Antibody Fv designs against ThiS

The target is the thiamine biosynthesis protein ThiS from Mycobacteriales, a small sulfur carrier. The modeled site covers a face of its beta strands, the neighboring loops and the C-terminal tail.

Target sequence: MNLTVNDQPVSTDTTTLAGLLEETLGSLPDAGVAVAVDGDVVPRSHWERELTEGLTIDILTAVQGG

Starting Fv: VH: EVQLVQSGAEVKKPGSSVKVSCKASGGNFRFHRLSWVRQAPGQGLEWMGVIAPVFDSTNYAQKFQGRVTITADESTSTAYMELSSLRSEDTAVYYCARPSQIGFPFDSWGQGTLVTVSS VL: NFMLTQPHSVSESPGKTVTISCTRSSGSIGSNYVQWYQQRPGSAPTTVIYENNKRASGVPDRFSGSIDSSSNSASLTISGLKTEDEADYYCQSLDSSTGSAVFGGGTKLTVL

Modelled complex:
């Protein structure tokens, strides 16, 4: 599956947003992550949604400093 | 590619305030972190603070707490840094800079804005 | 809360190797990744090294980064020095306790 993640082309075998987040971040943190799909913020309760080909994903961690 | 364009140079008197803008293009502005870093003439880089619009959060270096305010306007994709109670020691080039979305380095920098504080 | 200390200046001849140190005052150098930036006069900084030892895109392989836990320091090494390497160099790390980016004081590299 081919996506755009943080403005970069990404090829992944993951099928859910939660799976992609875990692959990208190394773990699925309890807090301090914001996600958008095609520009729309997706709350944590909806992270089990299916991925589709060509989605644009933005991921931001609450990194201290910066 | 994210590009950061800053407002022009300013000359200010001691005791006044300055507000520098940083317009971002490219990427999703709400998902940026934008930092402000200054450099006095002949001196090193000094981090001032950061805003993360999606988290509605700011963090300021201790040295500037109480004098600096960092804001963002999502409708114009523009961050602002306001420094109050200016002194001659505040004469510097002020940069906006974007860390990567999940860490460092600072991978985009504005061109810098010279602020001169003179009596 | 820590400081990063760099030598004020270093110099070396073209073709030689220089190492710029970055010593952390408290806590471990390994606690947070170290970045290195190059700054030429009148320009914004640009990334040379990130995550201790990774070269940024377009940076020649004669630039390398390392950390050393025994001296609690990071190092930027430039081999085969060229006159275009003459610049100021800054190390940078995250202070996790305050959420602040911490820069070293900077090192002026002169290529003679």
């Amino acid at each position: 599956m081919n996506l755009t993640v943080n403005d970069q082309p990404v090829s992944t075998d993951t099928t859910t947003l939660a799976g992609l987040l875990e692959e990208t971040l190394g773990s699925l943190p309890d807090a301090g992550v914001a996600v958008a799909v095609d520009g729309d913020v997706v709350p944590r309760s909806h992270w089990e949604r299916e991925l589709t080909e060509g989605l644009t994903i933005d991921i931001l961690t609450a990194v201290q400093g910066g | 590619e994210v590009q950061l364009v800053q407002s022009g140079a300013e000359v200010k008197k001691p005791g006044s305030s300055v507000k520098v803008s940083c317009k971002a293009s490219g990427g999703n502005f709400r998902f940026h972190r934008l930092s402000w870093v200054r450099q006095a003439p002949g001196q090193g880089l000094e981090w001032m603070g950061v805003i993360a619009p999606v988290f509605d959060s700011t963090n300021y270096a201790q040295k500037f707490q109480g004098r600096v305010t960092i804001t963002a306007d999502e409708s114009t994709s523009t961050a602002y840094m306001e420094l109050s109670s200016l002194r001659s020691e505040d004469t510097a080039v002020y940069y906006c800079a974007r860390p990567s979305q999940i860490g460092f380095p600072f991978d985009s920098w504005g061109q810098g804005t010279l602020v001169t504080v003179s009596s | 809360n820590f400081m990063l200390t760099q030598p004020h200046s270093v110099s070396e001849s073209p073709g030689k190797t220089v190492t710029i140190s970055c010593t952390r005052s408290s806590g471990s150098i390994g606690s947070n990744y170290v970045q290195w930036y190059q700054q030429r006069p009148g320009s914004a900084p640009t990334t040379v090294i990130y995550e201790n030892n990774k070269r940024a895109s377009g940076v020649p392989d004669r630039f390398s980064g390392s950390i050393d836990s025994s001296s609690n320091s990071a190092s930027l090494t430039i081999s085969g020095l060229k006159t275009e390497d003459e610049a100021d160099y800054y190390c940078q790390s995250l202070d996790s306790s305050t959420g602040s980016a911490v820069f070293g004081g900077g090192t002026k590299l002169t290529v003679l």

All structures are computed, and each verdict on binding is a prediction drawn from the modeled interface, not a measurement. HC and LC mark the antibody's heavy and light chains, each numbered sequentially, and residues without a chain label belong to ThiS.

At the start, HC Phe31 and HC Phe55 cover a largely nonpolar patch around Ala34 and Leu60. HC Asn28 hydrogen-bonds to Asp58, and HC Arg33 to the backbone of Thr61. Both chains meet the tail, Gln64 to Gly66.

1. HC His32Phe/HC Phe104Tyr is predicted to bind more tightly than the start. In CDR-H1, HC Phe32 keeps a light touch on Leu60 and adds one on Asp7. In CDR-H3, HC residue 104 stops packing on Gly66 and only grazes Gln64, while HC Gln101 loses its packing on Asn6. These contacts do not explain the gain. This becomes the working design.

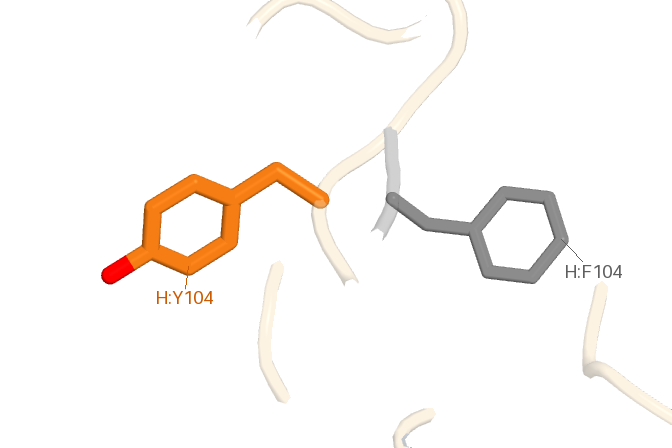
HC Phe104Tyr, with the old binder laid onto the new pose and no target residue near enough to draw; close-ups show old side chains in gray, new ones in orange and target residues in blue. These views use one predicted model apiece and draw its polar contacts as dashes; the text counts only contacts that most of the models share.

2. HC Phe31Val/LC Asn32Arg is predicted to bind far more weakly than the working design. HC Phe31 spans Ala34, Val35, Ala36, Val41 and Asp58, whereas LC Asn32 only brushes Gly66. The variant cannot be placed reliably. Valine is probably too small to replace the ring, though the arginine may also contribute.

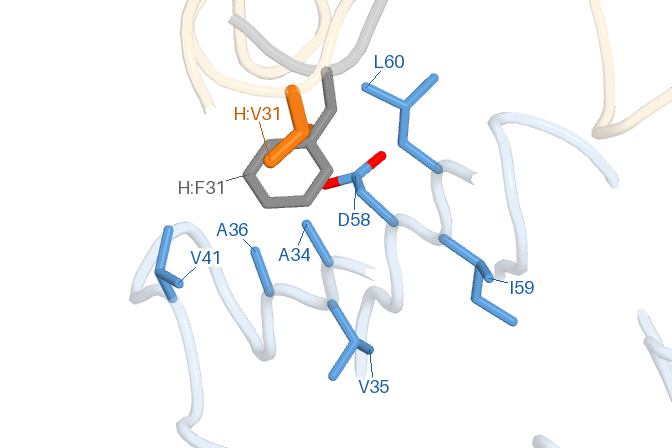
HC Phe31Val beside Ala34, Val35, Ala36, Val41 and Asp58.

3. HC Phe55Met/LC Leu94Pro is computed to be unfavorable. Methionine keeps most of the CDR-H2 ring's contacts but misses Ala34, and proline retains Gly65 while losing Gln64. New contacts to Gly66 from HC Arg33, HC Ser35 and HC Trp47 apparently fail to offset the thinner packing.

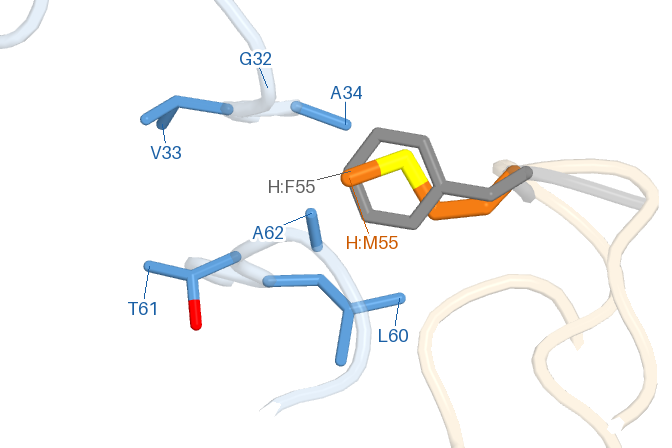
HC Phe55Met with Gly32 to Ala34 and Leu60 to Ala62.

4. With HC Ile102Tyr/LC Leu94Glu, the Fv is predicted to bind worse. The tyrosine rests against Thr24 and Leu25, where isoleucine lies against Ile59. Glutamate gives up the leucine's packing on Gln64 and Gly65, perhaps because a charged side chain is better satisfied in water.

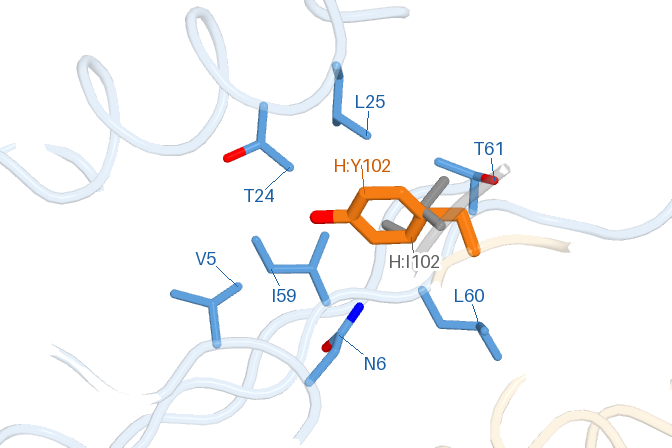
HC Ile102Tyr near Thr24, Leu25 and Ile59.

5. HC Gly27Lys/HC Tyr104Val is computed to be strongly unfavorable. The replaced residues only skim Asp7 and Gln64, respectively, and the variant has no dependable pose. Such faint contacts do not account for the loss, which may instead reflect altered loop shapes.

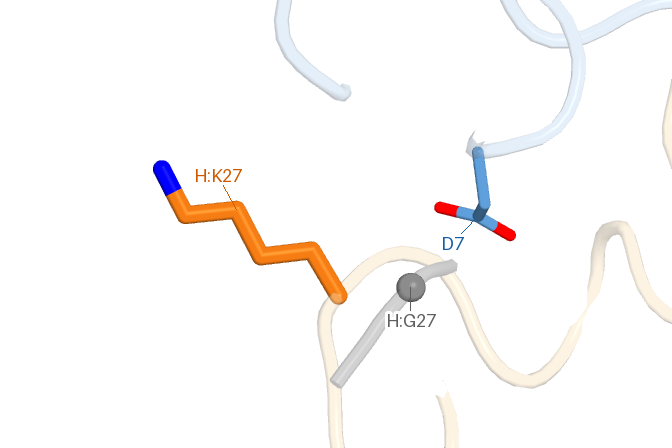
HC Gly27Lys near Asp7, with the variant laid onto the working design's pose.

6. HC Gly27Asn/HC Arg30Ile is predicted to bind much worse. In the working design these positions sit at the fringe, by Asp7 and Val41, and after the changes no convincing complex forms in the model. Glycine allows backbone angles that other residues resist, so CDR-H1 may depend on HC Gly27 for its shape.

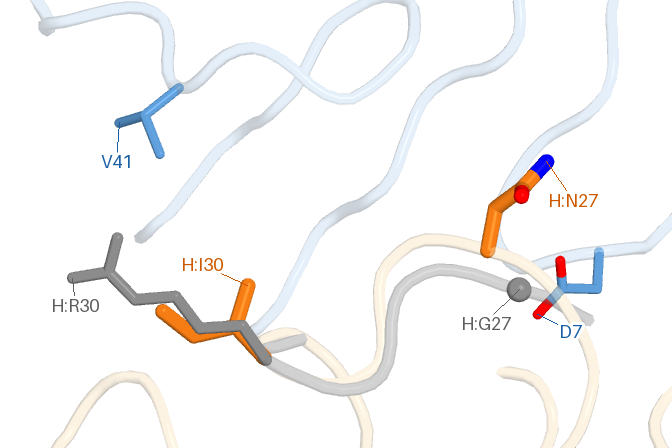
HC Gly27Asn/HC Arg30Ile near Asp7 and Val41, with the variant laid onto the working design's pose.

7. The pair HC Gly27Val/HC Ser100Phe is predicted to bind far more weakly. Valine loses the glancing contact with Asp7, and phenylalanine trades the serine's light touches on Asn6 and Gln8 for one on Gln64. The pose moves, and HC Tyr104 now packs against Asn6. Three different replacements of HC Gly27 accompany large losses, which implicates the glycine without isolating it.

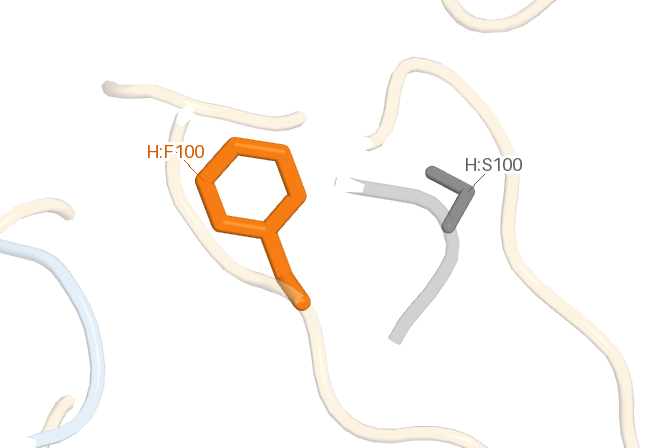
HC Ser100Phe, with the old binder laid onto the new pose and no target residue near enough to draw.

8. HC Phe55Ile/HC Ser100Gly is computed to be unfavorable. Isoleucine holds Leu60 and Ala62 but lets go of Gly32, Val33, Ala34 and Thr61, and glycine makes no lasting contact. Although HC Phe31 gains packing on Leu60, a compact, branched side chain seems a poor substitute for the broad ring.

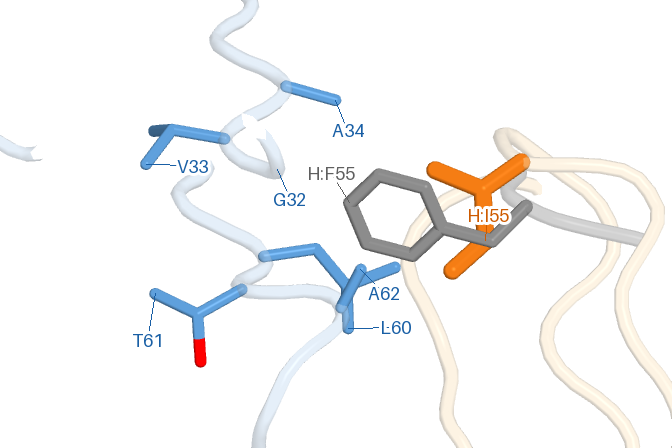
HC Phe55Ile with Gly32 to Ala34 and Leu60 to Ala62.

9. The design carrying HC Arg30Gly/HC Gln101Tyr is predicted to bind worse. Glycine drops a faint contact with Val41. Tyrosine packs against Asn6 and Thr24, where glutamine only brushes Asn6 and Gln8, and HC Ser35, HC Trp47 and HC Val50 gain contacts to Gly66. The added contacts leave the loss unexplained, though an extra glycine might loosen CDR-H1.

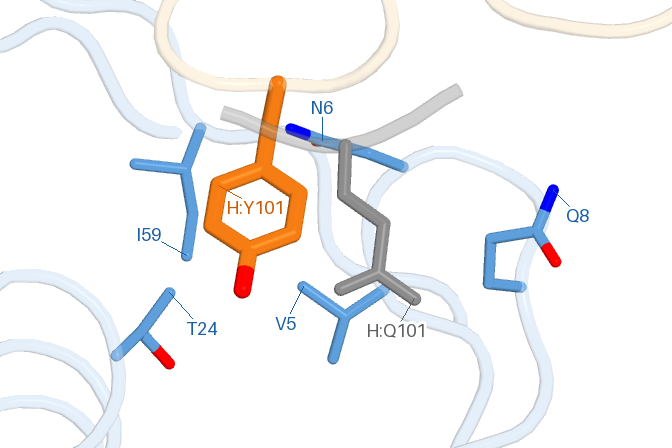
HC Gln101Tyr near Asn6, Gln8 and Thr24.

10. HC Phe32Met/HC Phe55Leu is computed to be highly unfavorable. It removes one ring that grazes Asp7 and Leu60 and another that bridges the Ala34 and Leu60 strands, and no reliable pose results. Both replacements are nonpolar, suggesting that shape matters beyond hydrophobicity at one or both positions.

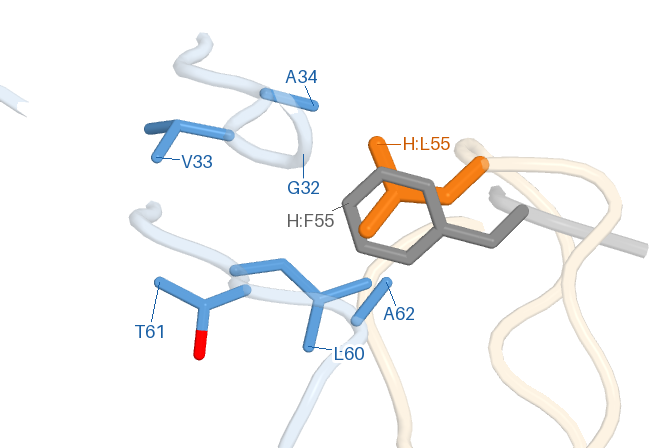
HC Phe55Leu with Gly32 to Ala34 and Leu60 to Ala62.

11. HC Arg33Asn/LC Ser31Arg is predicted to bind more weakly. HC Arg33 lies along Leu60 and Gln64 and hydrogen-bonds to Gln64 and the Thr61 backbone, but the shorter asparagine scarcely reaches Leu60. LC Arg31 loses the serine's slight contact with Gly66. As the pose shifts, HC Ile102 gains Val63 and HC Val54 loses Leu60. The missing hydrogen bonds are a plausible cause.

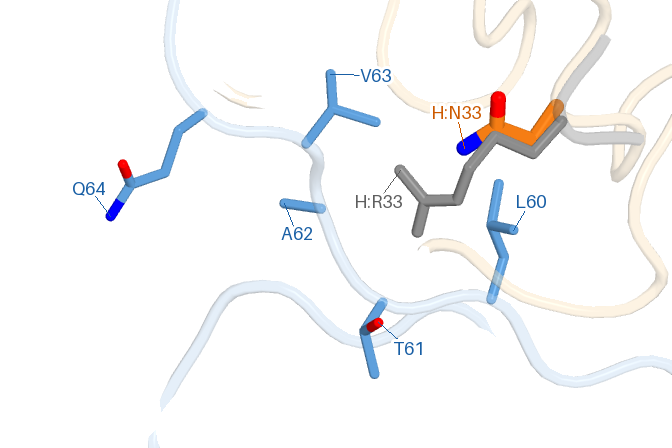
HC Arg33Asn beside Leu60 to Gln64.

12. HC Arg30Leu/HC Pro99Val is predicted to bind better. Leucine grazes Val41 just as arginine does, while valine packs against Gly66 where proline has no steady contact. The pose shifts: HC Ser35 hydrogen-bonds to the Gly66 backbone, HC Trp47 packs against that residue, and HC Gln101 meets Leu60. Packing is lost between HC Asn28 and Asp58 and between HC Val54 and Leu60. A snugger pocket for the tail may explain the gain, though neither change is tested alone. Both join the working design.

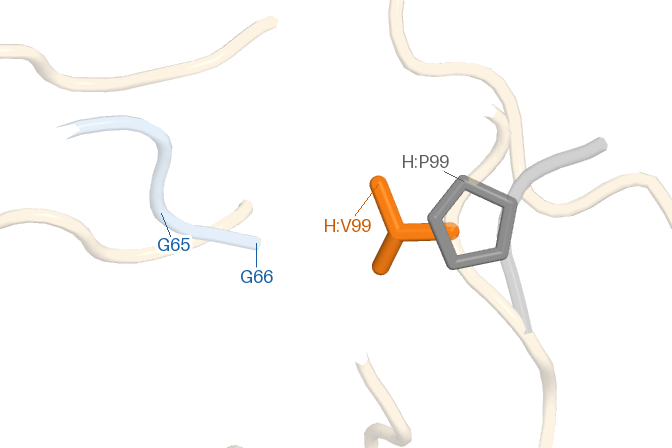
HC Pro99Val near Gly65 and Gly66, with the old binder laid onto the new pose.

13. Against the updated working design, HC Asn28His/HC Arg98Lys is computed to be unfavorable. Histidine keeps the hydrogen bond to Asp58 and adds packing on Gly39. Lysine preserves the charge but loses the salt bridge to Asp7, so the longer reach and forked tip of arginine may matter here.

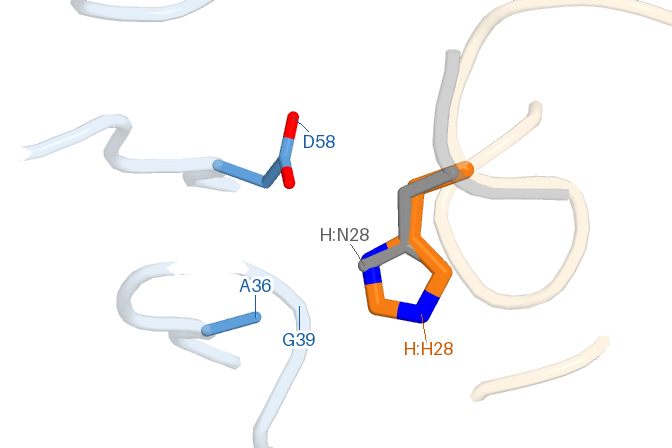
HC Asn28His near Ala36, Gly39 and Asp58.

14. HC Phe55Val/HC Ile102Leu is predicted to bind much more weakly. The changes replace the ring spanning two strands and an isoleucine that now rests on Gln8. The variant's placement is too uncertain to assign contacts. Shrinking the ring to valine is the larger chemical change and the likelier cause.

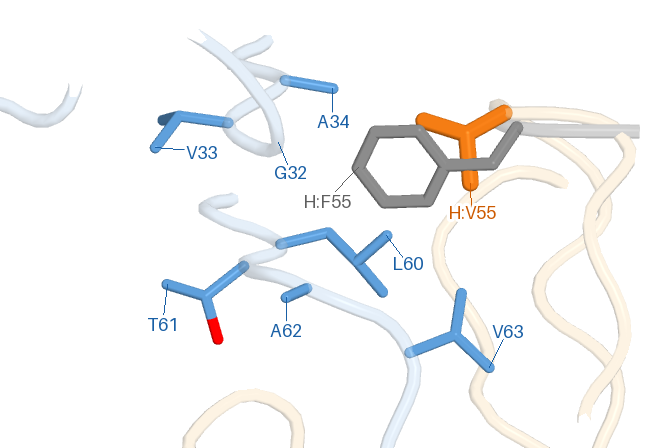
HC Phe55Val with Gly32 to Ala34 and Leu60 to Val63.

15. With HC Phe55Asn/LC Leu94Tyr, the Fv is predicted to bind far worse. No trustworthy pose emerges. A small polar amide would be ill suited to the nonpolar patch under HC Phe55, and tyrosine might crowd the tail where LC Leu94 meets Gly65.

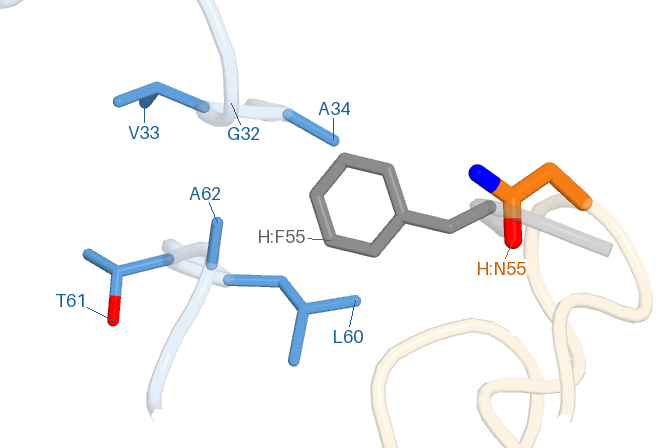
HC Phe55Asn with Gly32 to Ala34 and Leu60 to Ala62.

16. HC Phe32His/LC Ser100His is computed to be strongly unfavorable. The restored HC His32 brushes Asp7 instead of Leu60, and LC residue 100 has no stable target contact either way. The HC Arg98 salt bridge to Asp7 disappears, as does HC Gln101 packing on Leu60. New hydrogen bonds to Gln64 and the backbones of Ile59 and Ala62 do not compensate. Together with design 1, this suggests an indirect supporting role for HC Phe32.

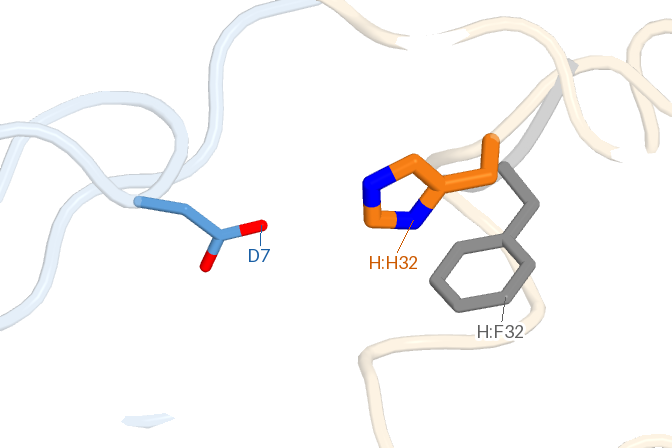
HC Phe32His near Asp7.

17. HC Arg33Ser/LC Gly99Ser is predicted to bind more weakly. HC Ser33 only skims Leu60 and Gln64, losing the arginine's hydrogen bonds to the Thr61 and Gln64 backbones. LC Ser99 turns a faint tail contact into packing on Gln64 and a backbone hydrogen bond with Gly65. HC Ser35 switches from Gly66 to Gly65, HC Trp47 leaves Gly66, and HC Ile102 leaves Gln8. These losses seem to outweigh the gains, which include packing on Asp7 and Asp58.

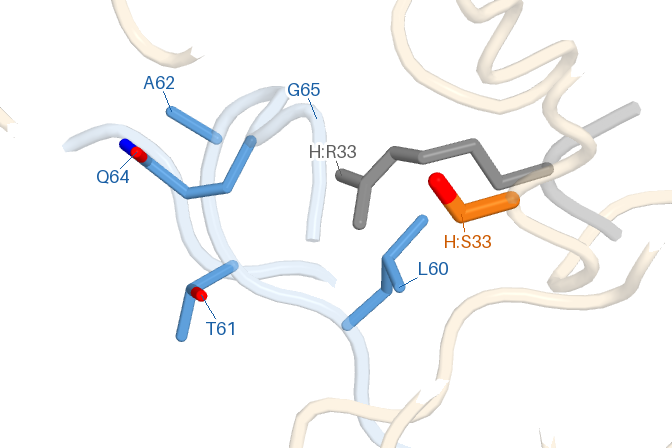
HC Arg33Ser beside Leu60, Thr61, Ala62, Gln64 and Gly65.

Design 12 is the best overall, carrying HC Arg30Leu/HC His32Phe/HC Pro99Val/HC Phe104Tyr. It is predicted to bind far more tightly than the start, with moderate confidence in the modeled interface.

Final Fv: VH: EVQLVQSGAEVKKPGSSVKVSCKASGGNFLFFRLSWVRQAPGQGLEWMGVIAPVFDSTNYAQKFQGRVTITADESTSTAYMELSSLRSEDTAVYYCARVSQIGYPFDSWGQGTLVTVSS VL: NFMLTQPHSVSESPGKTVTISCTRSSGSIGSNYVQWYQQRPGSAPTTVIYENNKRASGVPDRFSGSIDSSSNSASLTISGLKTEDEADYYCQSLDSSTGSAVFGGGTKLTVL

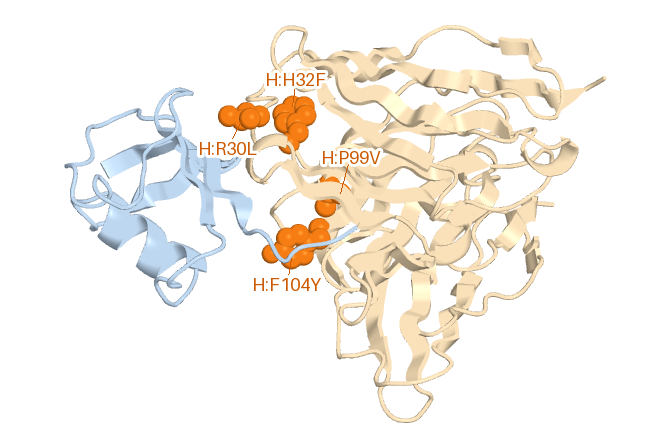
The final complex, with ThiS in pale blue, the Fv in pale orange and side chains that differ from the start as orange spheres.

Because every change comes paired with another, preferences at single positions are inferences. On the strand face around Ala34 and Leu60, the predictions favor broad aromatic rings at HC Phe31 and HC Phe55. They also favor long arginines, with HC Arg33 reaching the Thr61 and Gln64 backbones and HC Arg98 pairing with Asp7. HC Asn28 supplies a hydrogen bond to Asp58.

At the tail, the favored arrangement is a mostly nonpolar pocket. HC Trp47, HC Val50, HC Val99, HC Phe106 and LC Ala101 surround Gly66, whose backbone hydrogen-bonds with HC Ser35 and HC Trp47. LC Leu94 lies against Gly65 and HC Tyr104 against Gln64. HC Gly27 and HC Phe32 also appear worth keeping despite little direct contact.

The predictions disfavor designs that trade the two central rings for nonaromatic residues, shorten either arginine, add a side chain at HC Gly27, or replace LC Leu94 with proline, glutamate or tyrosine, even when new contacts appear elsewhere.